# Substitutions in an antibody Fv against the toxin YafO

The target was YafO, a toxin from Pasteurellaceae. The binding site lay along a helical stretch near its C-terminus and took in neighbouring loops and part of another helix, a surface that mixed acidic, polar and aromatic side chains.

Target sequence: MIYVSVNDDLINFPSIDKIAQGVAVVLETNAEIYPNFLGHYSGLDNHPLAKQYKLSKLHIALSEAELNSSSWRKPKGQSRTSNNFVVFLRHWLCPDYVRILDIIHPDAHERIDSLIPELIEKAEAQFFNLGKSQLEQLNNYKSP

Starting heavy and light variable domains: VH: EVTLKESGPALVKPTQTLTLTCTFSGFSRSTSAMAIGWIRQPPGKALEWLANIWWREPARYNPSLKNRLTISKDTSKNQVVLTMTNMDPVDTATYYCARKRGQLFEVWGQGTMVTVSS VL: DIQMTQSPSSLSASVGDRVTITCLASEDISNFLAWYQQKPGKAPKLLIYAADTLQSGVPSRFSGSGSGTDYTLTISSLQPEDFATYYCQQFDLSPTTFGGGTKVEIK

Structure prediction before any mutation:
């Protein structure tokens, strides 16, 4: 079971509940099953700090135009690409707990490297600084 | 390698305000997620957590001492400053700053002993 | 706040002895427990976290165990450098809290 919470500044992001539930589905199924608005899953391993924290991304379609684009209309979720990232990681002691740190849009490829230090600090302060009881008390989303 | 060192007065009178500085090295804002905590230890007694600070995130304080504590930073000097008001003899302790990883204190300063007496 | 009770408060042991120190939490802390070693006049040193995981560079004679509210630090064969005070820390619930310590002395 994967439990997904979101950073405080994302609470009002449109459809954040569906996005977090989608992340849970992808992770619970080892990237075999994707909601139609999620795509390419990878680690951000080219950045040393992101690699250390196992920071990961999922591509996301944020509009009907993107959902209908040729880069997104693929039978396999891993083949769907966009320039928008859902950026997340697992708790360092409780890996079934996952945190969405940001949804980077537009121009996510161009912007991600400069944002990583700030995102990791948010993870340390808002997520890694939590014990098991506090993780259970978060507003956690699960697969439907 | 991360190092930390505490500095401040060895003696403080009751009711005065204590100001302690933690000077650290081995951190870079562009390449490091940095978190520092303050912990104190009265002679012969248990450790007590005081406060945490990050580069960008709000500081957090032990609720039992929240009204007496302020923590701030000067990133140009690699310094974190703890201020504790209305000191009392029961606050006599060694004060440490430490590098955090999650809620753990991985690397500690040497500590600075603060005595509160008339 | 979660109270941490250590026992014994002190013990005397000889080099080569097996030493066991216990830490009792006032509530279930889900293995969110660390152990620190402190020598006189020095800062604490992290030994074990997550109840049973050795910090890098810590000798294998140190081990941790336990679950729920009851946790144990074991030194399988006490060495001269192990004479110190040992503290547990719960980090499950804020504020993080420490035990009162166990002083291990030369017999």
């Amino acid at each position: 079971m994967i439990y997904v919470s979101v950073n405080d500044d994302l609470i009002n992001f449109p459809s954040i509940d569906k996005i977090a539930q989608g992340v849970a589905v992808v992770l619970e199924t080892n990237a075999e099953i994707y909601p139609n608005f999620l795509g390419h899953y990878s680690g951000l391993d080219n950045h040393p700090l992101a690699k250390q924290y196992k920071l990961s991304k999922l591509h996301i379609a944020l509009s009907e135009a993107e959902l209908n684009s040729s880069s997104w209309r693929k039978p396999k979720g891993q083949s769907r690409t966009s320039n928008n990232f859902v950026v997340f990681l697992r708790h360092w002691l409780c890996p079934d707990y996952v945190r969405i740190l940001d949804i980077i849009h537009p121009d996510a490829h161009e912007r991600i490297d400069s944002l990583i230090p700030e995102l990791i600090e948010k993870a340390e302060a808002q997520f890694f600084n939590l014990g098991k009881s506090q993780l259970e008390q978060l507003n956690n989303y699960k697969s439907p | 390698e991360v190092t930390l060192k505490e500095s401040g007065p060895a003696l403080v009178k009751p009711t005065q305000t204590l100001t302690l500085t933690c000077t650290f090295s081995g951190f870079s804002r562009s390449t490091s997620a940095m978190a520092i905590g303050w912990i104190r230890q009265p002679p012969g007694k248990a450790l007590e957590w005081l406060a945490n600070i990050w580069w960008r995130e709000p500081a957090r304080y032990n609720p039992s001492l929240k009204n007496r504590l302020t923590i701030s930073k000067d990133t140009s000097k690699n310094q974190v400053v703890l201020t504790m008001t209305n000191m009392d003899p029961v606050d006599t302790a060694t004060y440490y700053c430490a590098r955090k990883r999650g809620q753990l204190f991985e690397v500690w300063g040497q500590g600075t002993m603060v005595t509160v007496s008339s | 706040d979660i109270q941490m009770t250590q026992s014994p408060s002190s013990l005397s042991a000889s080099v080569g002895d097996r030493v066991t120190i216990t830490c009792l939490a006032s509530e279930d802390i889900s293995n969110f427990l660390a152990w620190y070693q402190q020598k006189p006049g020095k800062a604490p040193k992290l030994l074990i976290y997550a109840a049973d995981t050795l910090q890098s560079g810590v000798p294998s004679r140190f081990s941790g165990s336990g679950s729920g509210t009851d946790y144990t630090l074991t030194i399988s064969s006490l060495q001269p450098e192990d004479f110190a005070t040992y503290y547990c820390q719960q980090f499950d619930l804020s504020p993080t809290t420490f035990g009162g310590g166990t002083k291990v002395e030369i017999k």

All structures and binding effects described here were predicted, and none were measured. Numbering runs sequentially along each chain and follows no antibody scheme. Residues marked heavy or light belong to the binder, and all others to the target.

In the starting model, CDR-H2 lay against the target helix around E121 and A125, CDR-H3 reached W92, E124 and N129, and the light chain covered H91 to C94 and G131 to S133. Each design was made from the best one so far, called the working design, and compared with it.

## Light S94R

Computed binding stayed about level with light S94R, which was not kept. The serine in CDR-L3 had only grazed target Q134, whereas the longer arginine hydrogen-bonded to the backbone of N129. The cost of ordering a flexible side chain may have cancelled the value of that bond.

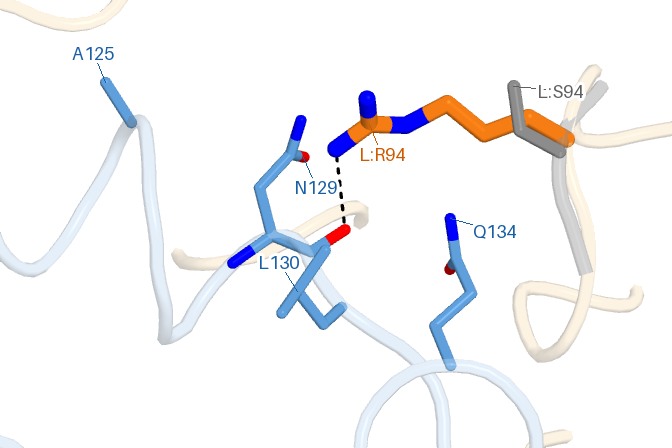
Light S94R, with the old side chain in gray, the new one in orange, and target A125, N129, L130 and Q134 in blue. Dashes in these pictures mark polar contacts in a single prediction; the discussion ignores those that don't recur across predictions.

## Heavy E57P

Heavy E57P ranked far lower and was dropped. This CDR-H2 glutamate had rested against target K122 and A125 and hydrogen-bonded to Q126. The variant could not be placed reliably on the target, so its contacts were unknown. Proline cannot make that side-chain bond and restricts the backbone, which may have distorted the loop.

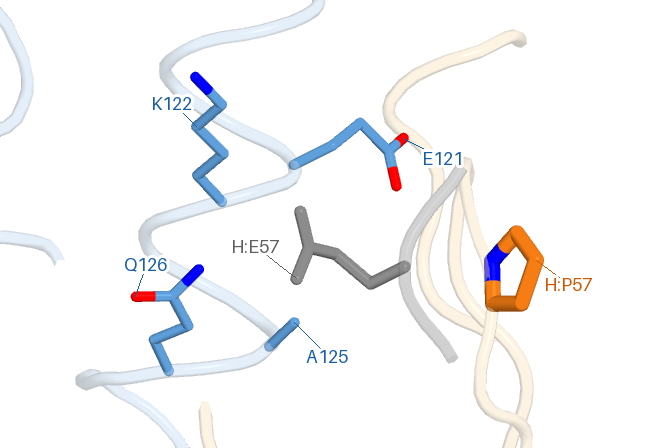
Heavy E57P beside target E121, K122, A125 and Q126.

## Heavy A33D

Heavy A33D was predicted to diminish binding, so alanine stayed. Its methyl group in CDR-H1 had sat against target I120, while aspartate found no lasting partner. Heavy S32 gained contact with P117 and heavy E57 with E121, but heavy R101 lost W92. A carboxylate probably fitted poorly beside hydrophobic I120 and acidic E121 and E124.

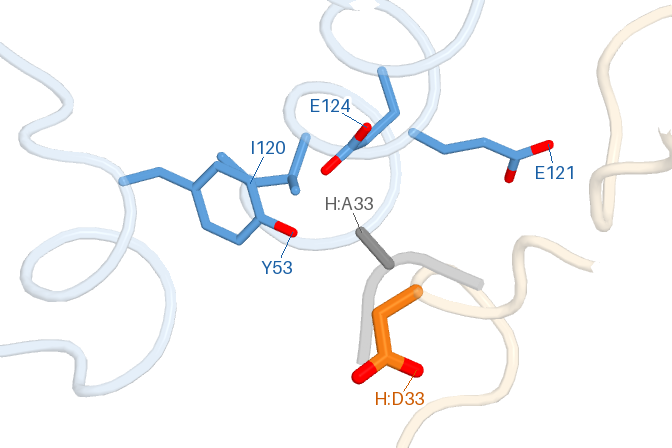
Heavy A33D with target Y53, I120, E121 and E124.

## Heavy R56H + light D92L

Computed binding went down sharply with heavy R56H + light D92L, and both were discarded. Heavy R56 in CDR-H2 had lain against target E118 and E121, forming a salt bridge with the latter. Light D92 in CDR-L3 had hydrogen-bonded to K132 and S133.

The variant gave no dependable model of the complex. A mostly neutral histidine would be a poor salt-bridge partner, and a leucine side chain cannot hydrogen-bond, so either substitution or both could have been responsible.

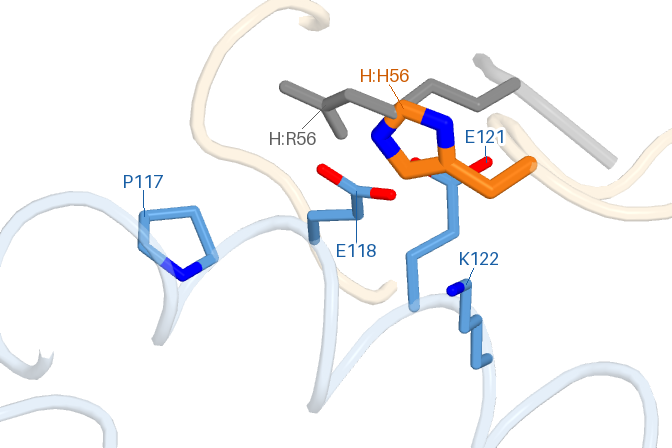
Heavy R56H, laid onto the earlier design's pose, with target P117, E118, E121 and K122.

## Heavy E57R + light S94D

The pair heavy E57R + light S94D was far inferior by the score and was set aside. Its position on the target was uncertain. Arginine reversed the charge next to target K122 and replaced the partner of Q126, while aspartate added a charge where serine had brushed Q134. Repulsion from K122 was plausible, but neither substitution was tested alone.

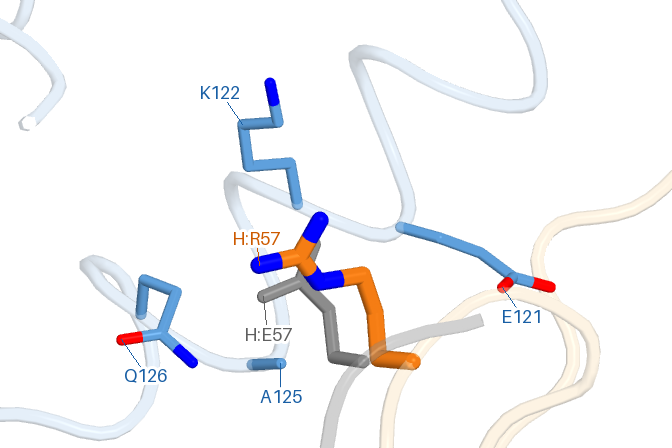
Heavy E57R near target E121, K122, A125 and Q126.

## Heavy R29A

Heavy R29A left the ranking essentially unchanged and was not carried forward. The CDR-H1 arginine had only skimmed target P117, and alanine made no persistent contact. The long, charged side chain apparently contributed little at this edge of the site.

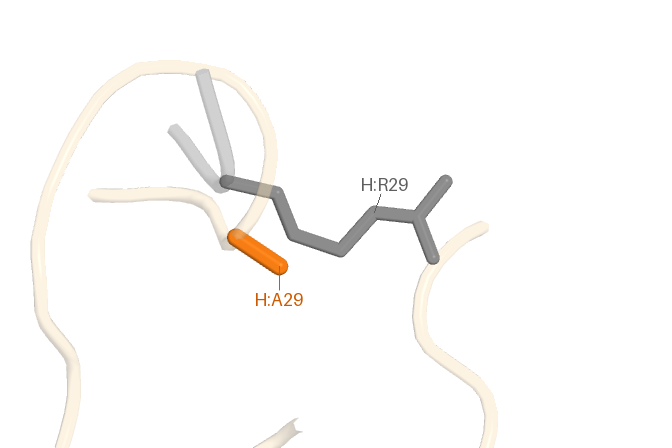
Heavy R29A, with no target residue close enough to be drawn.

## Heavy Q103H

With heavy Q103H the design ranked about the same, so glutamine remained. Both residues at this CDR-H3 position leaned on target N129, but the hydrogen bond moved from its backbone to its side chain.

Elsewhere, light F91 met W92, light L93 met Q134, and light D92 traded its bonds to S133 for a backbone bond with G131. Heavy K100 lost its bond to N129. These gains and losses seemed to balance.

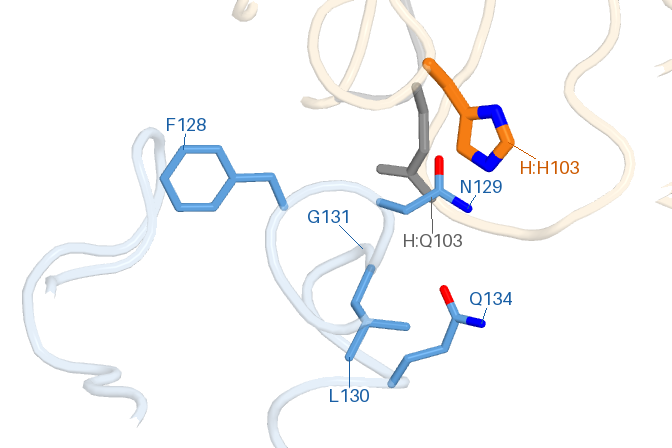
Heavy Q103H among target F128, N129, L130, G131 and Q134.

## Heavy R101M + light D92H

Heavy R101M + light D92H was predicted to diminish binding greatly and was rejected. Heavy R101 in CDR-H3 had rested on target W92, and light D92 had bonded to K132 and S133. No trustworthy pose emerged to show what replaced these contacts. Both designs that removed light D92 had now fared badly, which suggested that its carboxylate mattered, although each carried a second substitution.

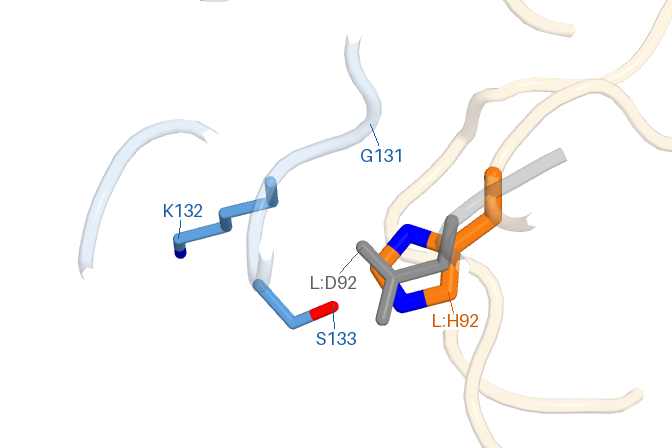
Light D92H next to target G131, K132 and S133.

## Light S94Q

Light S94Q was on a par with the working design and was not adopted. Like arginine before it, glutamine reached the backbone of target N129, where serine had offered only a glancing contact with Q134. Two different side chains had thus added this hydrogen bond without a predicted benefit.

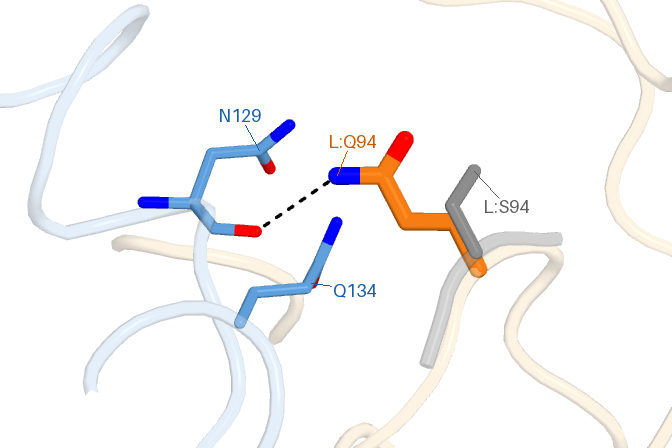
Light S94Q with target N129 and Q134.

## Heavy G102K

Computed binding went up by a large margin with heavy G102K, which entered the working design. Glycine in CDR-H3 had supplied only a backbone hydrogen bond to target E124. Lysine kept it and laid its side chain against W92 and F128. Heavy Q103 also gained contact with F128, and light F91 with W92. In exchange, heavy R101 left W92, light Y49 left target L93, and heavy Q103 lost its bond to the N129 backbone.

The likely reason for the gain was that lysine's methylene groups covered aromatic surface that glycine could not reach. Its positive charge may also have suited nearby E124, though no salt bridge was seen.

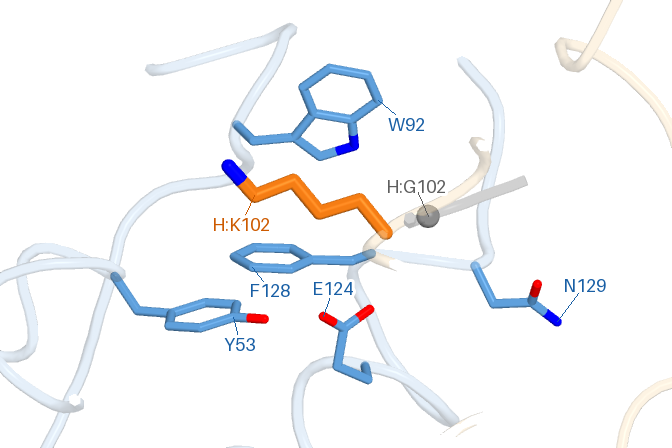
Heavy G102K with target Y53, W92, E124, F128 and N129.

## Light D52S

Light D52S made no appreciable difference to computed binding and was left out. Neither aspartate nor serine at this CDR-L2 position held a contact with the target, so the lost charge was probably too remote to matter.

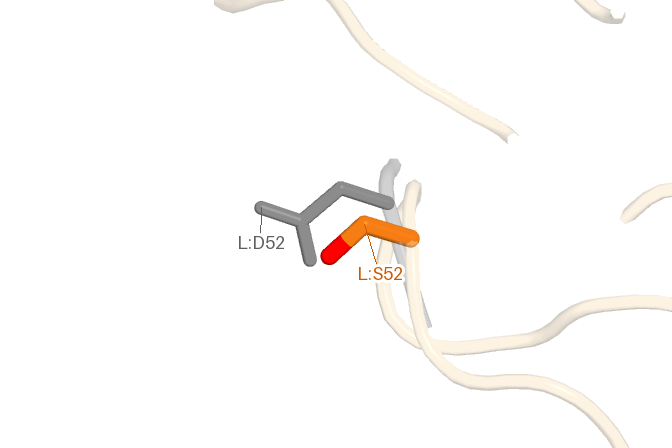
Light D52S, with no target residue within drawing range.

## Light L33F

The design with light L33F ranked level with the working design and did not replace it. Neither leucine nor the larger phenylalanine engaged the target. This CDR-L1 position usually faces into the antibody domain, which seemed to tolerate the extra bulk.

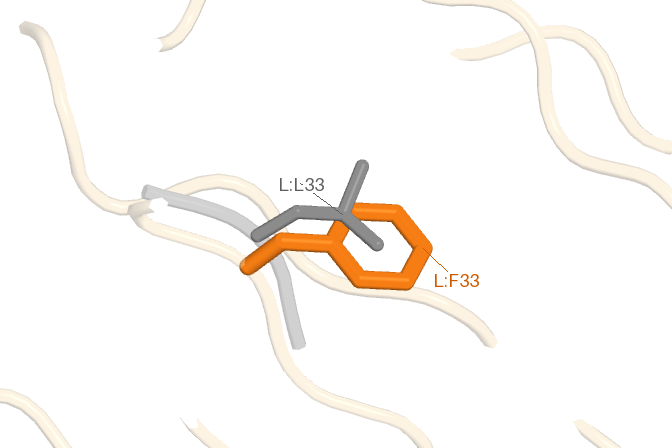
Light L33F, with no target residue near enough to show.

## Heavy K100V + light L33F

Heavy K100V + light L33F was superior by the score, and both substitutions were carried forward. Valine in CDR-H3 gave up lysine's hydrogen bond to target N129, and neither new residue made a steady target contact. However, heavy R101 now lay against Y53, and heavy Q103 bonded to the backbone of F128.

Because light L33F alone had changed little, the gain probably came from heavy K100V or from the combination. A compact, branched valine may have settled the loop in a shape that served its neighbours better.

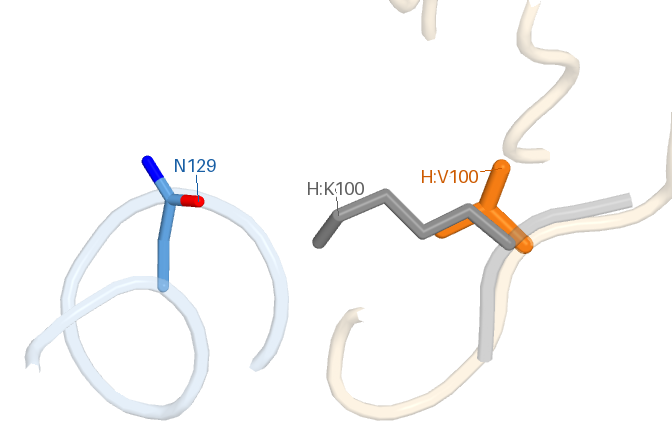
Heavy K100V and target N129.

## Heavy W54F

Computed binding held roughly steady with heavy W54F, and tryptophan was retained. It had covered target E121 and A125 from CDR-H2, and phenylalanine kept both contacts while adding E124. Either aromatic ring appeared adequate against this face of the helix.

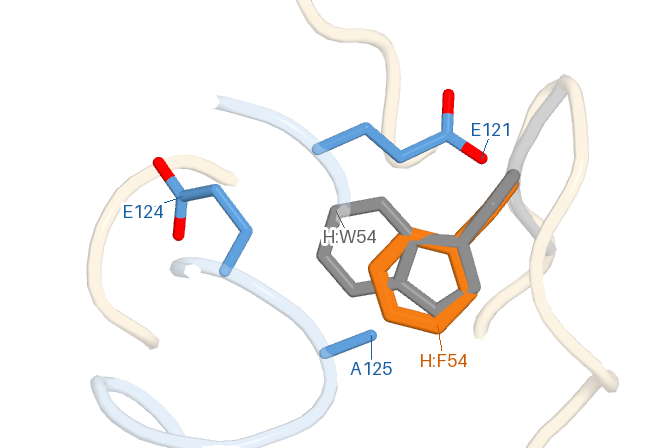
Heavy W54F against target E121, E124 and A125.

## Heavy Q103G

Heavy Q103G ranked lower and was not kept. Glutamine had nestled against target F128 and N129 and bonded to the F128 backbone. Glycine lost all of this, and neighbouring heavy L104 came away from W92. Since histidine had been tolerated in an earlier working design, the position seemed to need a side chain able to reach N129. Glycine may also have loosened CDR-H3.

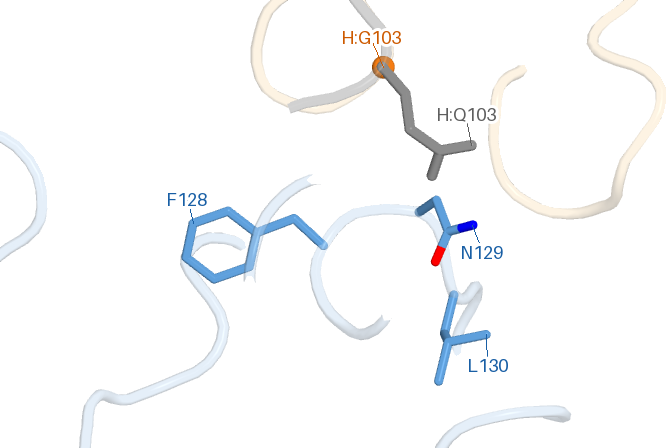
Heavy Q103G beside target F128, N129 and L130.

## Heavy S30Y

The ranking hardly moved with heavy S30Y, so serine stayed. Both residues at this CDR-H1 position made only marginal contact with target P117. The larger ring apparently found little extra surface to cover.

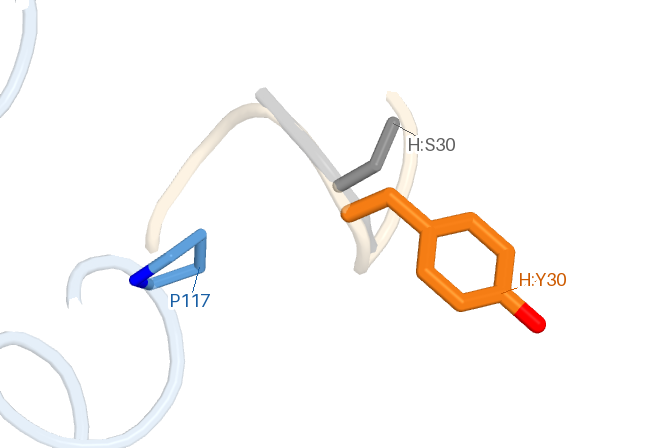
Heavy S30Y near target P117.

## Heavy M34A

Heavy M34A was predicted to boost binding and joined the working design. The CDR-H1 methionine had scarcely reached target E121, and alanine had no stable target contact, so the contacts did not explain the gain. A smaller side chain might have let the loop settle differently.

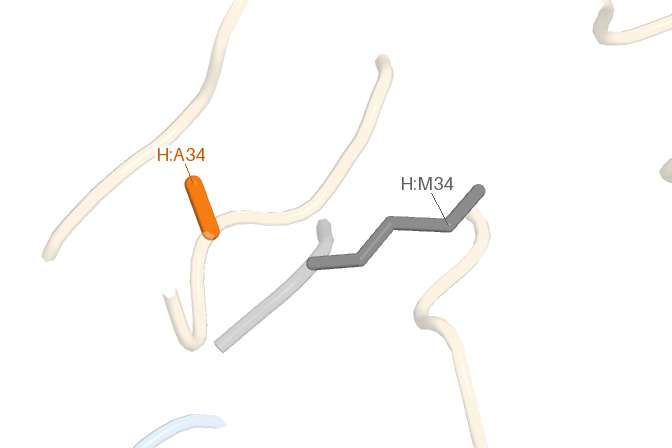
Heavy M34A, with no target residue close enough to appear.

## Heavy M34A + heavy K100V + heavy G102K + light L33F

The best design of the series carried these four substitutions. It ranked far higher than the start, and its interface was predicted with confidence.

Final sequence: VH: EVTLKESGPALVKPTQTLTLTCTFSGFSRSTSAAAIGWIRQPPGKALEWLANIWWREPARYNPSLKNRLTISKDTSKNQVVLTMTNMDPVDTATYYCARVRKQLFEVWGQGTMVTVSS VL: DIQMTQSPSSLSASVGDRVTITCLASEDISNFFAWYQQKPGKAPKLLIYAADTLQSGVPSRFSGSGSGTDYTLTISSLQPEDFATYYCQQFDLSPTTFGGGTKVEIK

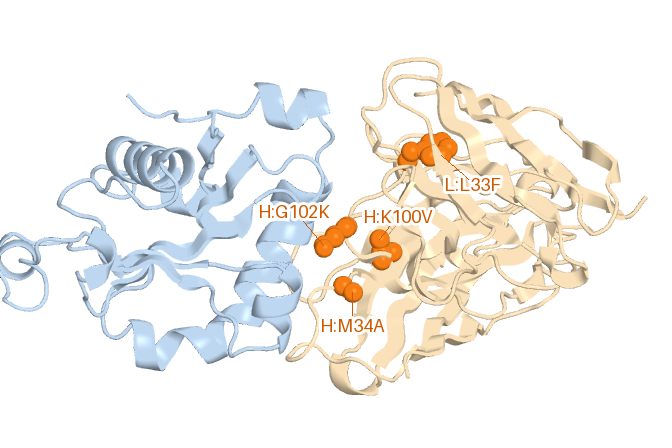
The whole final complex, with the target in pale blue, the binder in pale orange and the side chains that differ from the start as orange spheres.

## What the predictions favored against YafO

The largest predicted gain came at the target's aromatic patch. A long side chain with a hydrocarbon stem suited it: heavy K102 ended up against Y53, W92 and F128 while its backbone bonded to E124. Hydrophobic and aromatic residues completed the cover, with heavy L104, light Y49 and light F91 on W92, and light F32 spanning H91, L93, C94, G131 and K132.

Along the helix, the models favored small, nonpolar heavy A33 at I120, an aromatic ring at heavy 54, positive heavy R56 at E121, and acidic heavy E57 by K122 and Q126. Heavy 103 did well with a polar side chain that reached N129, and light D92 held the backbone of K132. The case for heavy R56 and light D92 rested on contacts and paired substitutions only. Behind the interface, smaller nonpolar residues were preferred at heavy 34 and, alongside light L33F, at heavy 100.

The predictions argued against aspartate at heavy 33, proline at heavy 57 and glycine at heavy 103, and more tentatively against removing or reversing the charges at heavy 56, heavy 57 and light 92. The substitutions tried at the periphery, at heavy 29, heavy 30, light 52 and light 94, did little for computed binding even when they added a hydrogen bond.